# A minibinder for a DUF6314 domain-containing protein

The target was a DUF6314 domain-containing protein from Pseudonocardiaceae, and the starting design was a minibinder of 65 residues.

Target: MQYWPVPDLAAYFGGAWRLDREIRTADGDPAGEVTGTATFTEAGGVLVYHEEGELRLGGYTGPVTRTLHYRPAGPGRAAVHFDHGGFFHDLDLRTGHWTADHPCRADFYRGEYCVTGAARWRQEWAVRGPAKDHVIVSRFTR

Starting design: RKIEEIFEELKKQLKILNSLFGGDKDDPDYKRQVSKIFANIVSNKGLSEEEARELREFFEELLKQ

Computed backbone of the complex, before any changes:
Amino acid sequence: MQYWPVPDLAAYFGGAWRLDREIRTADGDPAGEVTGTATFTEAGGVLVYHEEGELRLGGYTGPVTRTLHYRPAGPGRAAVHFDHGGFFHDLDLRTGHWTADHPCRADFYRGEYCVTGAARWRQEWAVRGPAKDHVIVSRFTR
Amino acid sequence: RKIEEIFEELKKQLKILNSLFGGDKDDPDYKRQVSKIFANIVSNKGLSEEEARELREFFEELLKQ
Repeated sequence: MQYWPVPDLAAYFGGAWRLDREIRTADGDPAGEVTGTATFTEAGGVLVYHEEGELRLGGYTGPVTRTLHYRPAGPGRAAVHFDHGGFFHDLDLRTGHWTADHPCRADFYRGEYCVTGAARWRQEWAVRGPAKDHVIVSRFTR
Repeated sequence: RKIEEIFEELKKQLKILNSLFGGDKDDPDYKRQVSKIFANIVSNKGLSEEEARELREFFEELLKQ
């Protein structure tokens, strides 16, 4: 697989993206989805990720929002933090591909970033824990 | 409708929702979404006052985990 190098995160990610997210169980069955828009905005030396979408989860349908902070750590690199400031995972997209680990209490999150074009990238998060066993795929285009 | 089935549905939905937020229980958007899902179940299932109280007690206990 040829990936699209991202030596400058703000230059690549800045602006608005269409978001299409799927949640599946480990058996591959559909469990939920989010469709909407994600934006990256530069603010005070931080790249602020914000998404607004429609969540479909079981019988529930309704709006959902989320904010993350991508704190630059050098060319193509960032520390990704939750909105309240807690560390989520590291990121290095100089090759356009990255895998990250996020241990969280009794659960383990393994993330993969794939940049596949000038306006196309995705994340995949495998979530494993005592009561969690599913995969979240987020596709971003513009 | 069986209250136990509603409990399991809520539990399943909340675990998936928490994963969408990276396990971050302190995220205010996550907390708001939890409240929306709870309110949706109470409204759409037509729960009695007693059933809604029972579900809320289950919900509060679940959030402590």

All structures were modelled, and all effects on binding were predicted from them rather than measured.

On the binder's first helix, Ile16 and Leu20 met target Ile23, Ser19 hydrogen-bonded to target His134, and Phe21 lay against target Val64 and Arg66. In the following loop, Gly22 and Gly23 made backbone hydrogen bonds to target His102, Arg105 and Tyr109. The second helix gathered around target Tyr60. Below, residues belong to the binder unless assigned to the target.

## Leu17 to Tyr, Ser19 to Gln, Phe21 to Glu

Leu17 only grazed the target, whereas Ser19 engaged target His134 and Phe21 covered target Val64. Introducing these swaps gave a large decline in predicted binding. No reliable pose emerged, so contacts could not explain the loss.

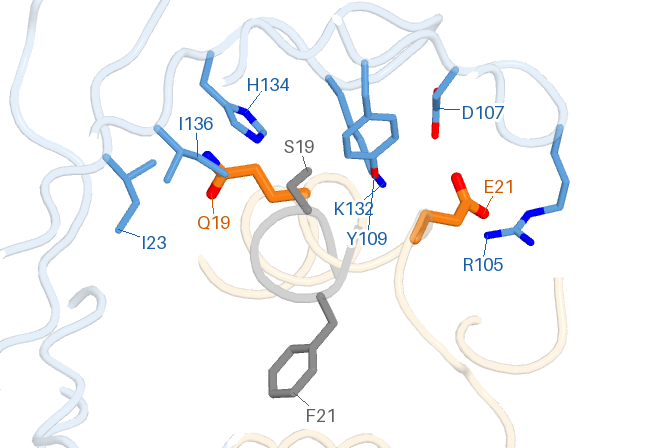
Ser19 to Gln and Phe21 to Glu, laid onto the earlier pose near target Tyr109 and His134, with old side chains gray, new ones orange and target residues blue. Dashes in these pictures mark polar contacts in a single prediction; some don't hold up in repeat predictions, and the text doesn't count them.

## Ser19 to Asn, Phe21 to His, Asp26 to Pro, Gln33 to Ile

Ser19 and Phe21 changed again, along with Asp26, at the edge of target His84, and Gln33, hydrogen-bonded to target Tyr60. The variant was predicted to be far looser than the start. It too could not be placed with confidence, leaving the cause open.

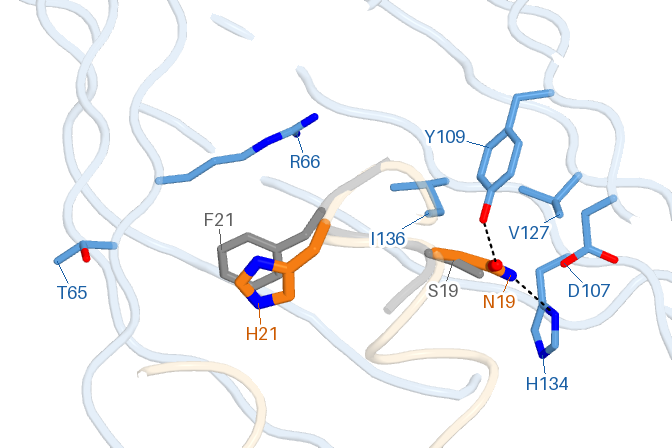
Ser19 to Asn and Phe21 to His, with target Arg66 and His134.

## Lys15, Lys36 and Asn40 to Glu

Lys15 had touched target Ala131, and the other two target Tyr60. The modelled hold was neither tighter nor looser. All three glutamates kept those partners, Glu36 through a hydrogen bond, suggesting that these sites tolerated negative charge.

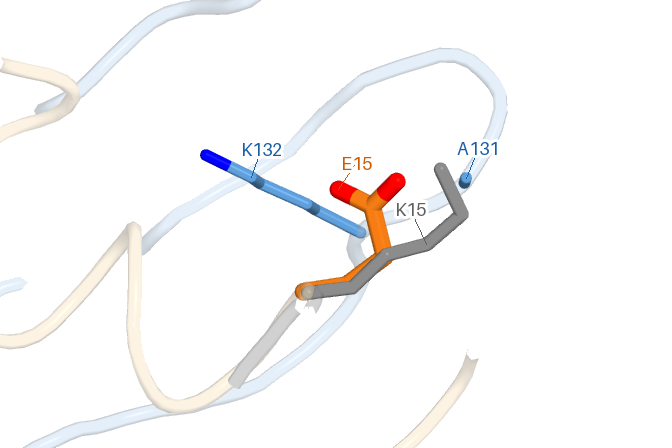
Lys15 to Glu, with target Ala131 and Lys132.

## Ser19 to Glu, Phe21 to His, Gly22 to Glu

These neighbors had met target His134, Arg66 and His102, respectively. Calculations indicated that the swaps disfavored complex formation. Glu22 gained a salt bridge to target Arg66, but His21 lost the phenylalanine's packing and Glu19 approached target Asp133. Lost packing and charge repulsion may have outweighed the bridge.

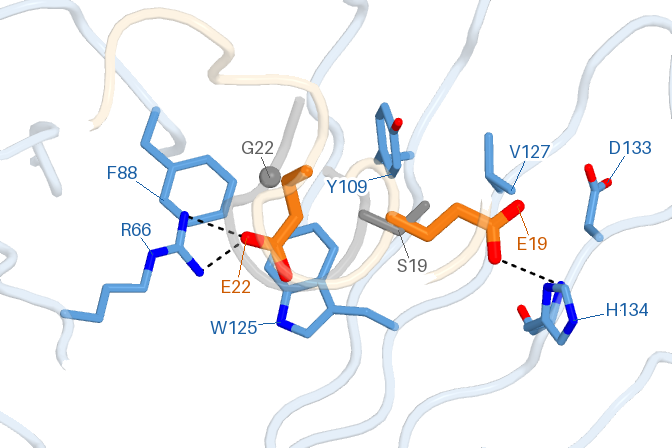
Ser19 to Glu and Gly22 to Glu, with target Arg66, Tyr109 and Asp133.

## Leu17 to Ile, Phe21 to Val, Asp24 to Glu

Leu17 had skimmed target Leu55 and Leu57, Phe21 had covered target Val64, and Asp24 had met target Phe82 and His84. The swaps brought a steep decline in predicted binding. Ile17 fitted more closely and Glu24 kept its partners, but Val21 no longer reached target Val64, making the missing ring a plausible cause.

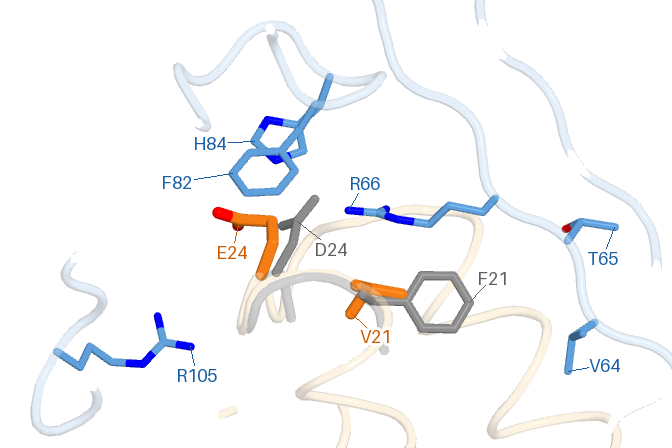
Asp24 to Glu and Phe21 to Val, with target Val64, Arg66 and His84.

## Lys25 to Tyr, Asp26 to Arg, Ile37 to Lys

Lys25 had rested against target Arg105, Asp26 near target His84, and Ile37 on target Tyr60. This binder was computed to be much looser. Although Tyr25 removed a like-charge pairing, positions 36, 37 and 40 all lost their packing against target Tyr60. Lysine may have unsettled that nonpolar contact.

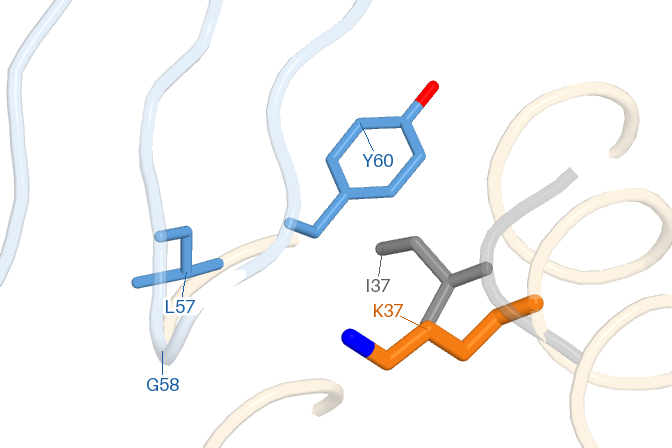
Ile37 to Lys, with target Leu57, Gly58 and Tyr60.

## Gly23 to Asp, Asp24 to Asn, Ile37 to Arg

Gly23 had hydrogen-bonded to target Arg105 and Tyr109, and Asp24 to target His84, while Ile37 leaned on target Tyr60. The predicted hold became far weaker. Asp23 formed a salt bridge with target Arg105 but sat near target Asp107, and Asn24 lost target His84. Arg37 kept target Tyr60, though Gln33 lost its hydrogen bond there. Repulsion and lost bonds could both have contributed.

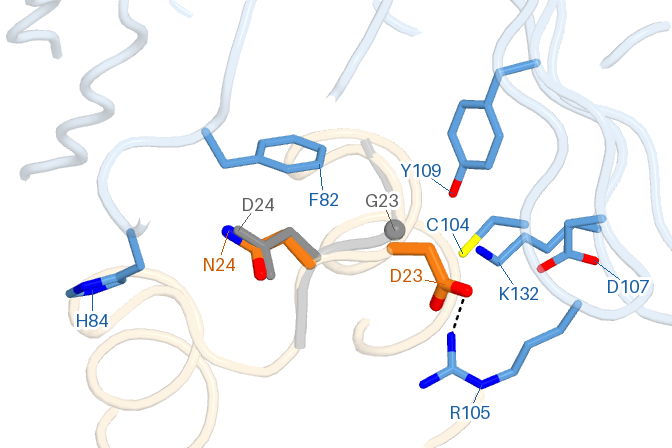
Gly23 to Asp and Asp24 to Asn, with target His84, Arg105 and Asp107.

## Gln13 to Leu, Asp26 to Glu, Asp29 to Glu

Gln13 had hydrogen-bonded to the backbone of target Leu57, and Asp29 to target Thr65; Asp26 was peripheral. Calculations found the swaps roughly neutral toward complex formation. Leu13 lay against target Leu57 and Gly58, and Glu29 added a bond to the backbone of target Thr65. Packing lost by Phe21 and Gln33 perhaps offset these gains.

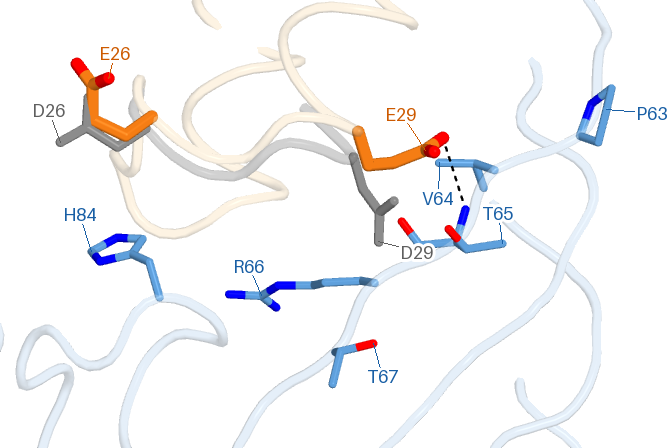
Asp29 to Glu and Asp26 to Glu, with target Val64, Thr65 and His84.

## Ile16 to Met, Asn18 to Asp, Leu20 to Ser, Asp26 to Glu

Ile16 and Leu20 had shared target Ile23, Asn18 had bonded to target Lys132, and Asp26 had brushed target His84. Introducing the swaps produced no clear shift in predicted binding. Ser20 kept only its backbone bond to target Arg66. Met16 reached target Ala31 and His134, and Asp18 formed a salt bridge with target Lys132, possibly compensating.

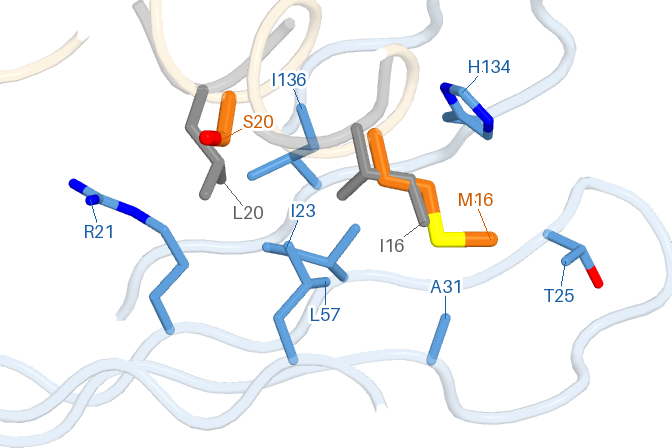
Ile16 to Met and Leu20 to Ser, with target Ile23, Ala31 and His134.

## Leu17 to Val, Asn18 to Asp, Leu20 to Lys

Leu17 had made slight contact, Asn18 had bonded to target Lys132, and Leu20 had nestled against target Ile23 and Ile136. The variant was predicted to be looser. Asp18 again paired with target Lys132. Lys20 bridged to target Glu51 but approached target Arg21, and placing a charge in this largely nonpolar site was probably costly.

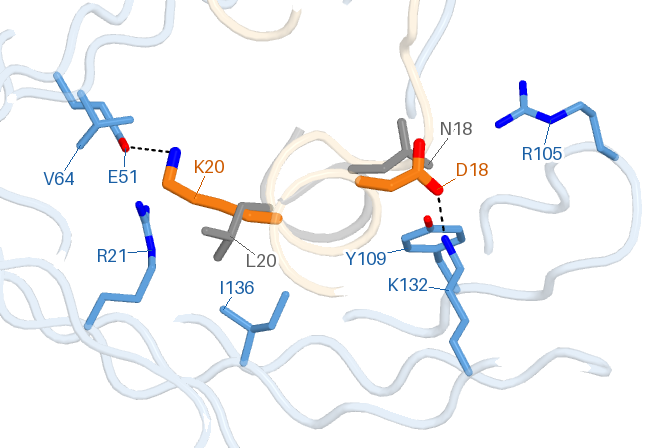
Leu20 to Lys and Asn18 to Asp, with target Arg21, Glu51 and Lys132.

## Gln13 to Met, Phe21 to Trp, Asp24 to Ile

The old residues had engaged target Leu57, Arg66 and His84, respectively. The computed hold stayed about the same. Trp21 lay against target Arg66 and Phe82, Met13 reached target Tyr60, and Ile24 retained only target Phe82. A large aromatic ring thus seemed an acceptable substitute for phenylalanine.

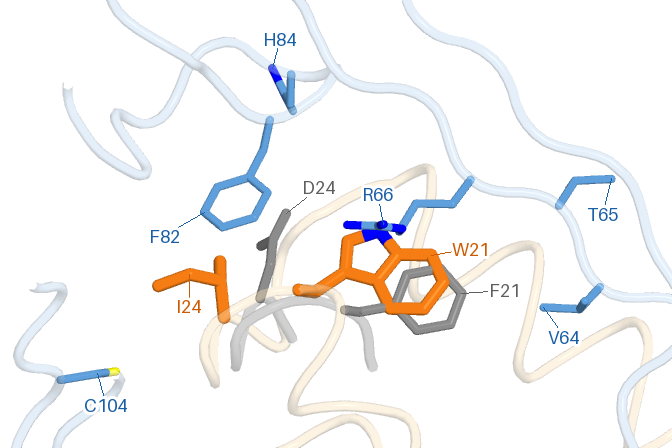
Phe21 to Trp and Asp24 to Ile, with target Arg66, Phe82 and His84.

## Asn18 to Glu, Lys25 to Arg, Gln33 to Thr, Asn40 to Tyr

In the starting design, still the best so far, Asn18 met target Lys132, Lys25 met target Arg105, and Gln33 and Asn40 met target Tyr60. Calculations indicated that these swaps favored complex formation, and all four were carried forward.

Glu18 formed salt bridges with target Arg105 and Lys132, whereas the shorter aspartate had bridged only to the lysine. Tyr40 covered target Gly59 and Tyr60 and hydrogen-bonded to the glycine's backbone. Arg25 behaved like its predecessor, and Thr33 largely withdrew. Glu18 and Tyr40 were the likeliest contributors, though neither was tested alone.

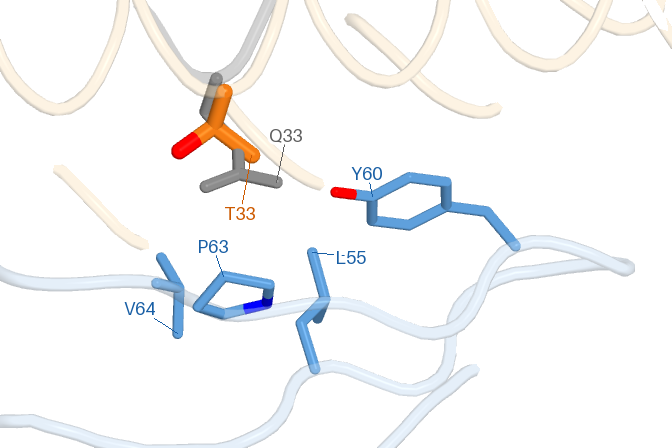
Gln33 to Thr, with target Leu55, Tyr60 and Val64.

## Leu17 to Gln, Asp24 to Pro, Ile37 to Phe

Leu17 had grazed target Leu57, Asp24 had bonded to target His84, and Ile37 had touched target Tyr60. Introduced into the new best design, the swaps lowered predicted binding. Gln17 and Phe37 contacted the same partners, but Pro24 lost target His84. Since the Ile24 variant had tolerated that loss, proline's rigidity or the accompanying swaps may have mattered more.

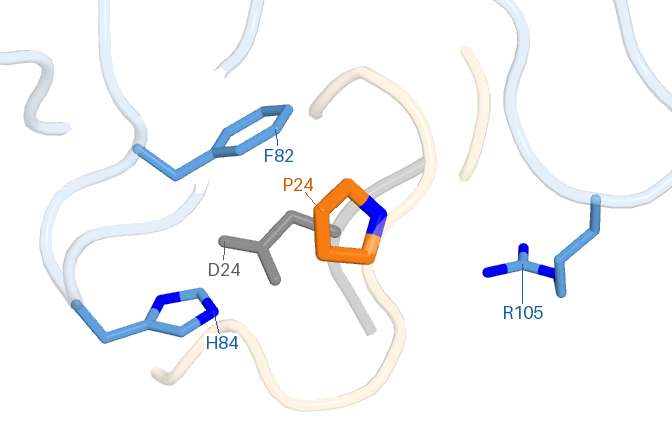
Asp24 to Pro, with target Phe82 and His84.

## Glu9 to Thr, Leu20 to Glu, Phe21 to Met

Glu9 had no lasting partner, while Leu20 and Phe21 covered target Ile23, Ile136 and Val64. The variant was expected to bind more loosely than the best design so far. Glu20 gained a salt bridge to target Arg21 and Met21 still touched target Arg66, but the nonpolar contacts vanished, apparently a poor exchange.

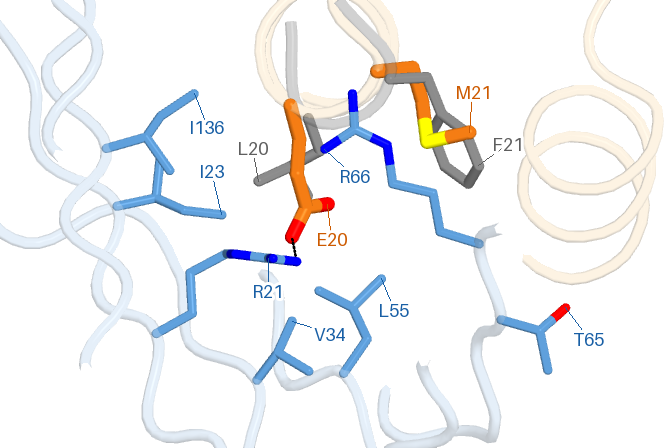
Leu20 to Glu and Phe21 to Met, with target Arg21, Ile23 and Arg66.

## Glu9 to His, Gln13 to Glu, Thr33 to Met, Lys36 to Met

Gln13 had rested on target Leu57 and Lys36 on target Tyr60; the other two made little or no contact. The modelled hold loosened greatly. Both methionines added packing, but Glu18 lost its salt bridge to target Lys132, which now lay near Lys12. A shift along the first helix may have been responsible.

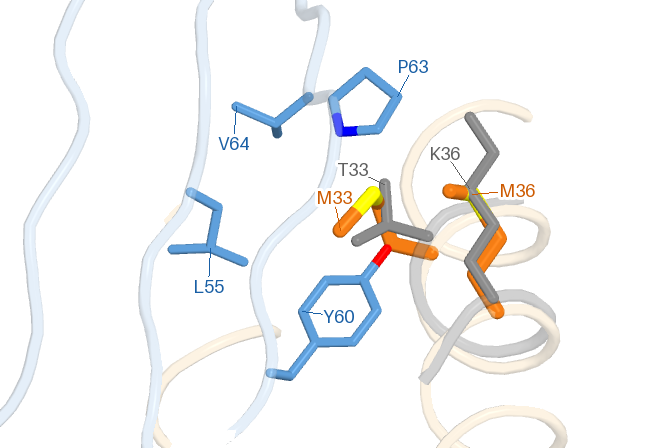
Thr33 to Met and Lys36 to Met, with target Tyr60, Pro63 and Val64.

## Glu9 to Arg, Lys15 to Arg, Glu18 to Gln, Phe21 to Glu

Glu9 had been free, Lys15 and Glu18 had met target Lys132, and Phe21 had covered target Val64 and Arg66. Calculations indicated that the swaps strongly disfavored the complex. There was no dependable pose to inspect, but removing both the bridging charge and the aromatic ring was a plausible cause.

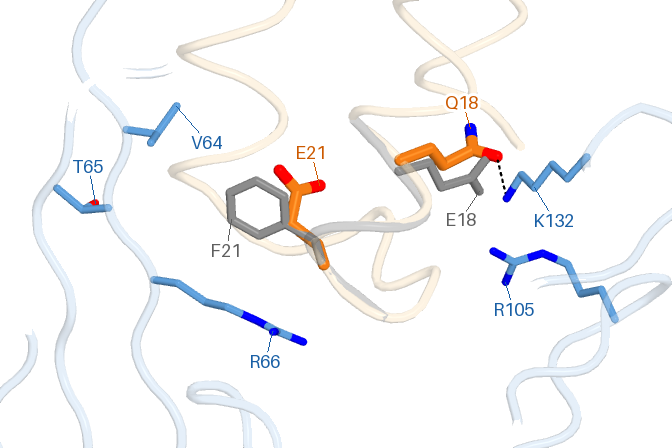
Phe21 to Glu and Glu18 to Gln, with target Arg66, Arg105 and Lys132.

## Gln13 to Leu, Leu20 to Met, Asp26 to Glu

Gln13 had touched target Leu57, Leu20 had met target Ile23 and Ile136, and Asp26 had skirted target His84. Introducing the swaps improved predicted binding, and all three were kept.

Met20 retained target Ile23 and exchanged target Ile136 for target Val34 and Leu55. Leu13 added target Gly58, while Glu26 stayed peripheral. Those last two swaps had appeared in a neutral variant, pointing to the flexible, uncharged methionine, although the differing backgrounds prevented firm attribution.

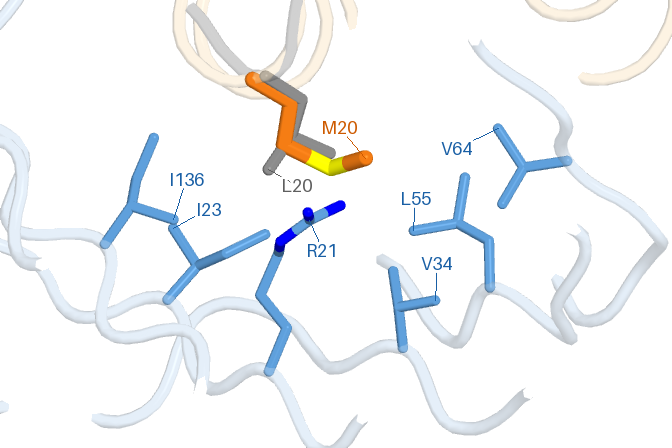
Leu20 to Met, with target Ile23, Val34 and Leu55.

## Lys15 to Tyr, Arg25 to Lys, Ser35 to Arg, Lys36 to Gln

Lys15 had met target Ala131 and Lys132, Arg25 target Arg105, and Lys36 target Tyr60; Ser35 had no steady partner. The variant was predicted to be on par with the best design so far and was not adopted. Tyr15 kept the same neighbors, Lys25 lost its packing, and Gln36 added a hydrogen bond to target Tyr60, changes apparently too modest to matter.

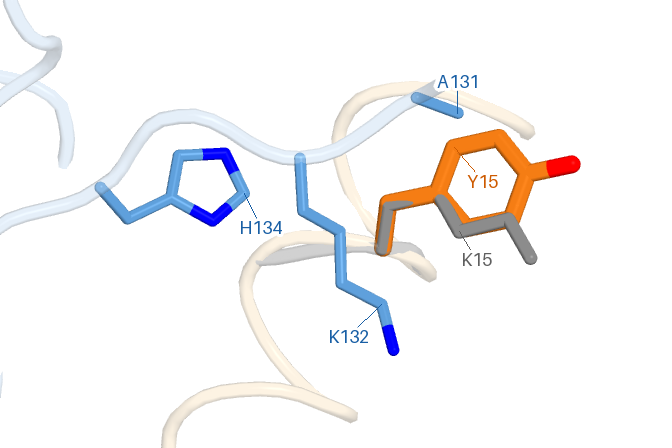
Lys15 to Tyr, with target Ala131 and Lys132.

## The final design

The best design overall carried Gln13 to Leu, Asn18 to Glu, Leu20 to Met, Lys25 to Arg, Asp26 to Glu, Gln33 to Thr and Asn40 to Tyr. It was predicted to bind better than the start, through a confidently modelled interface.

Final design: RKIEEIFEELKKLLKILESMFGGDREDPDYKRTVSKIFAYIVSNKGLSEEEARELREFFEELLKQ

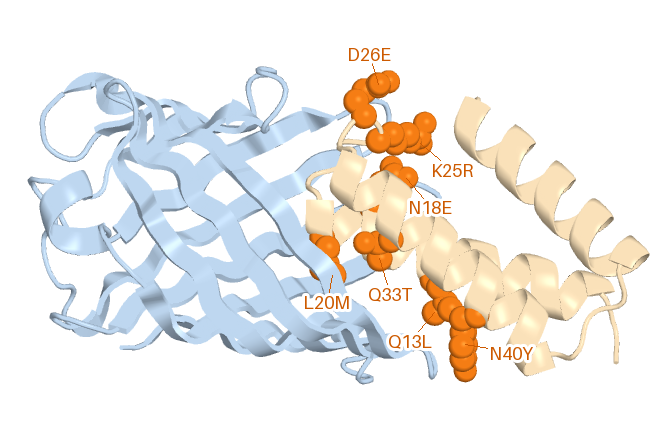
The final complex, with the target pale blue, the binder pale orange and side chains that differ from the start as orange spheres.

## What the predictions favored

Because swaps always came in groups, these preferences remain inferences. On the first helix, the predictions favored nonpolar side chains at 13, 16 and 20, facing target Ile23, Val34, Leu55 and Leu57. They also favored glutamate at 18, between target Arg105 and Lys132, and a large aromatic at 21 against target Arg66. Ser19 was best retained, although it never changed independently of Phe21.

Beyond that helix, the favored design kept glycines at 22 and 23, with Ile37 and Tyr40 against target Tyr60. Positions 15, 26 and 36 accepted some variety. The predictions argued against charge at 20, smaller or polar residues at 21, acids in place of the loop glycines, and lysine, arginine or phenylalanine at 37. New salt bridges generally did not rescue predicted binding when nonpolar packing was given up.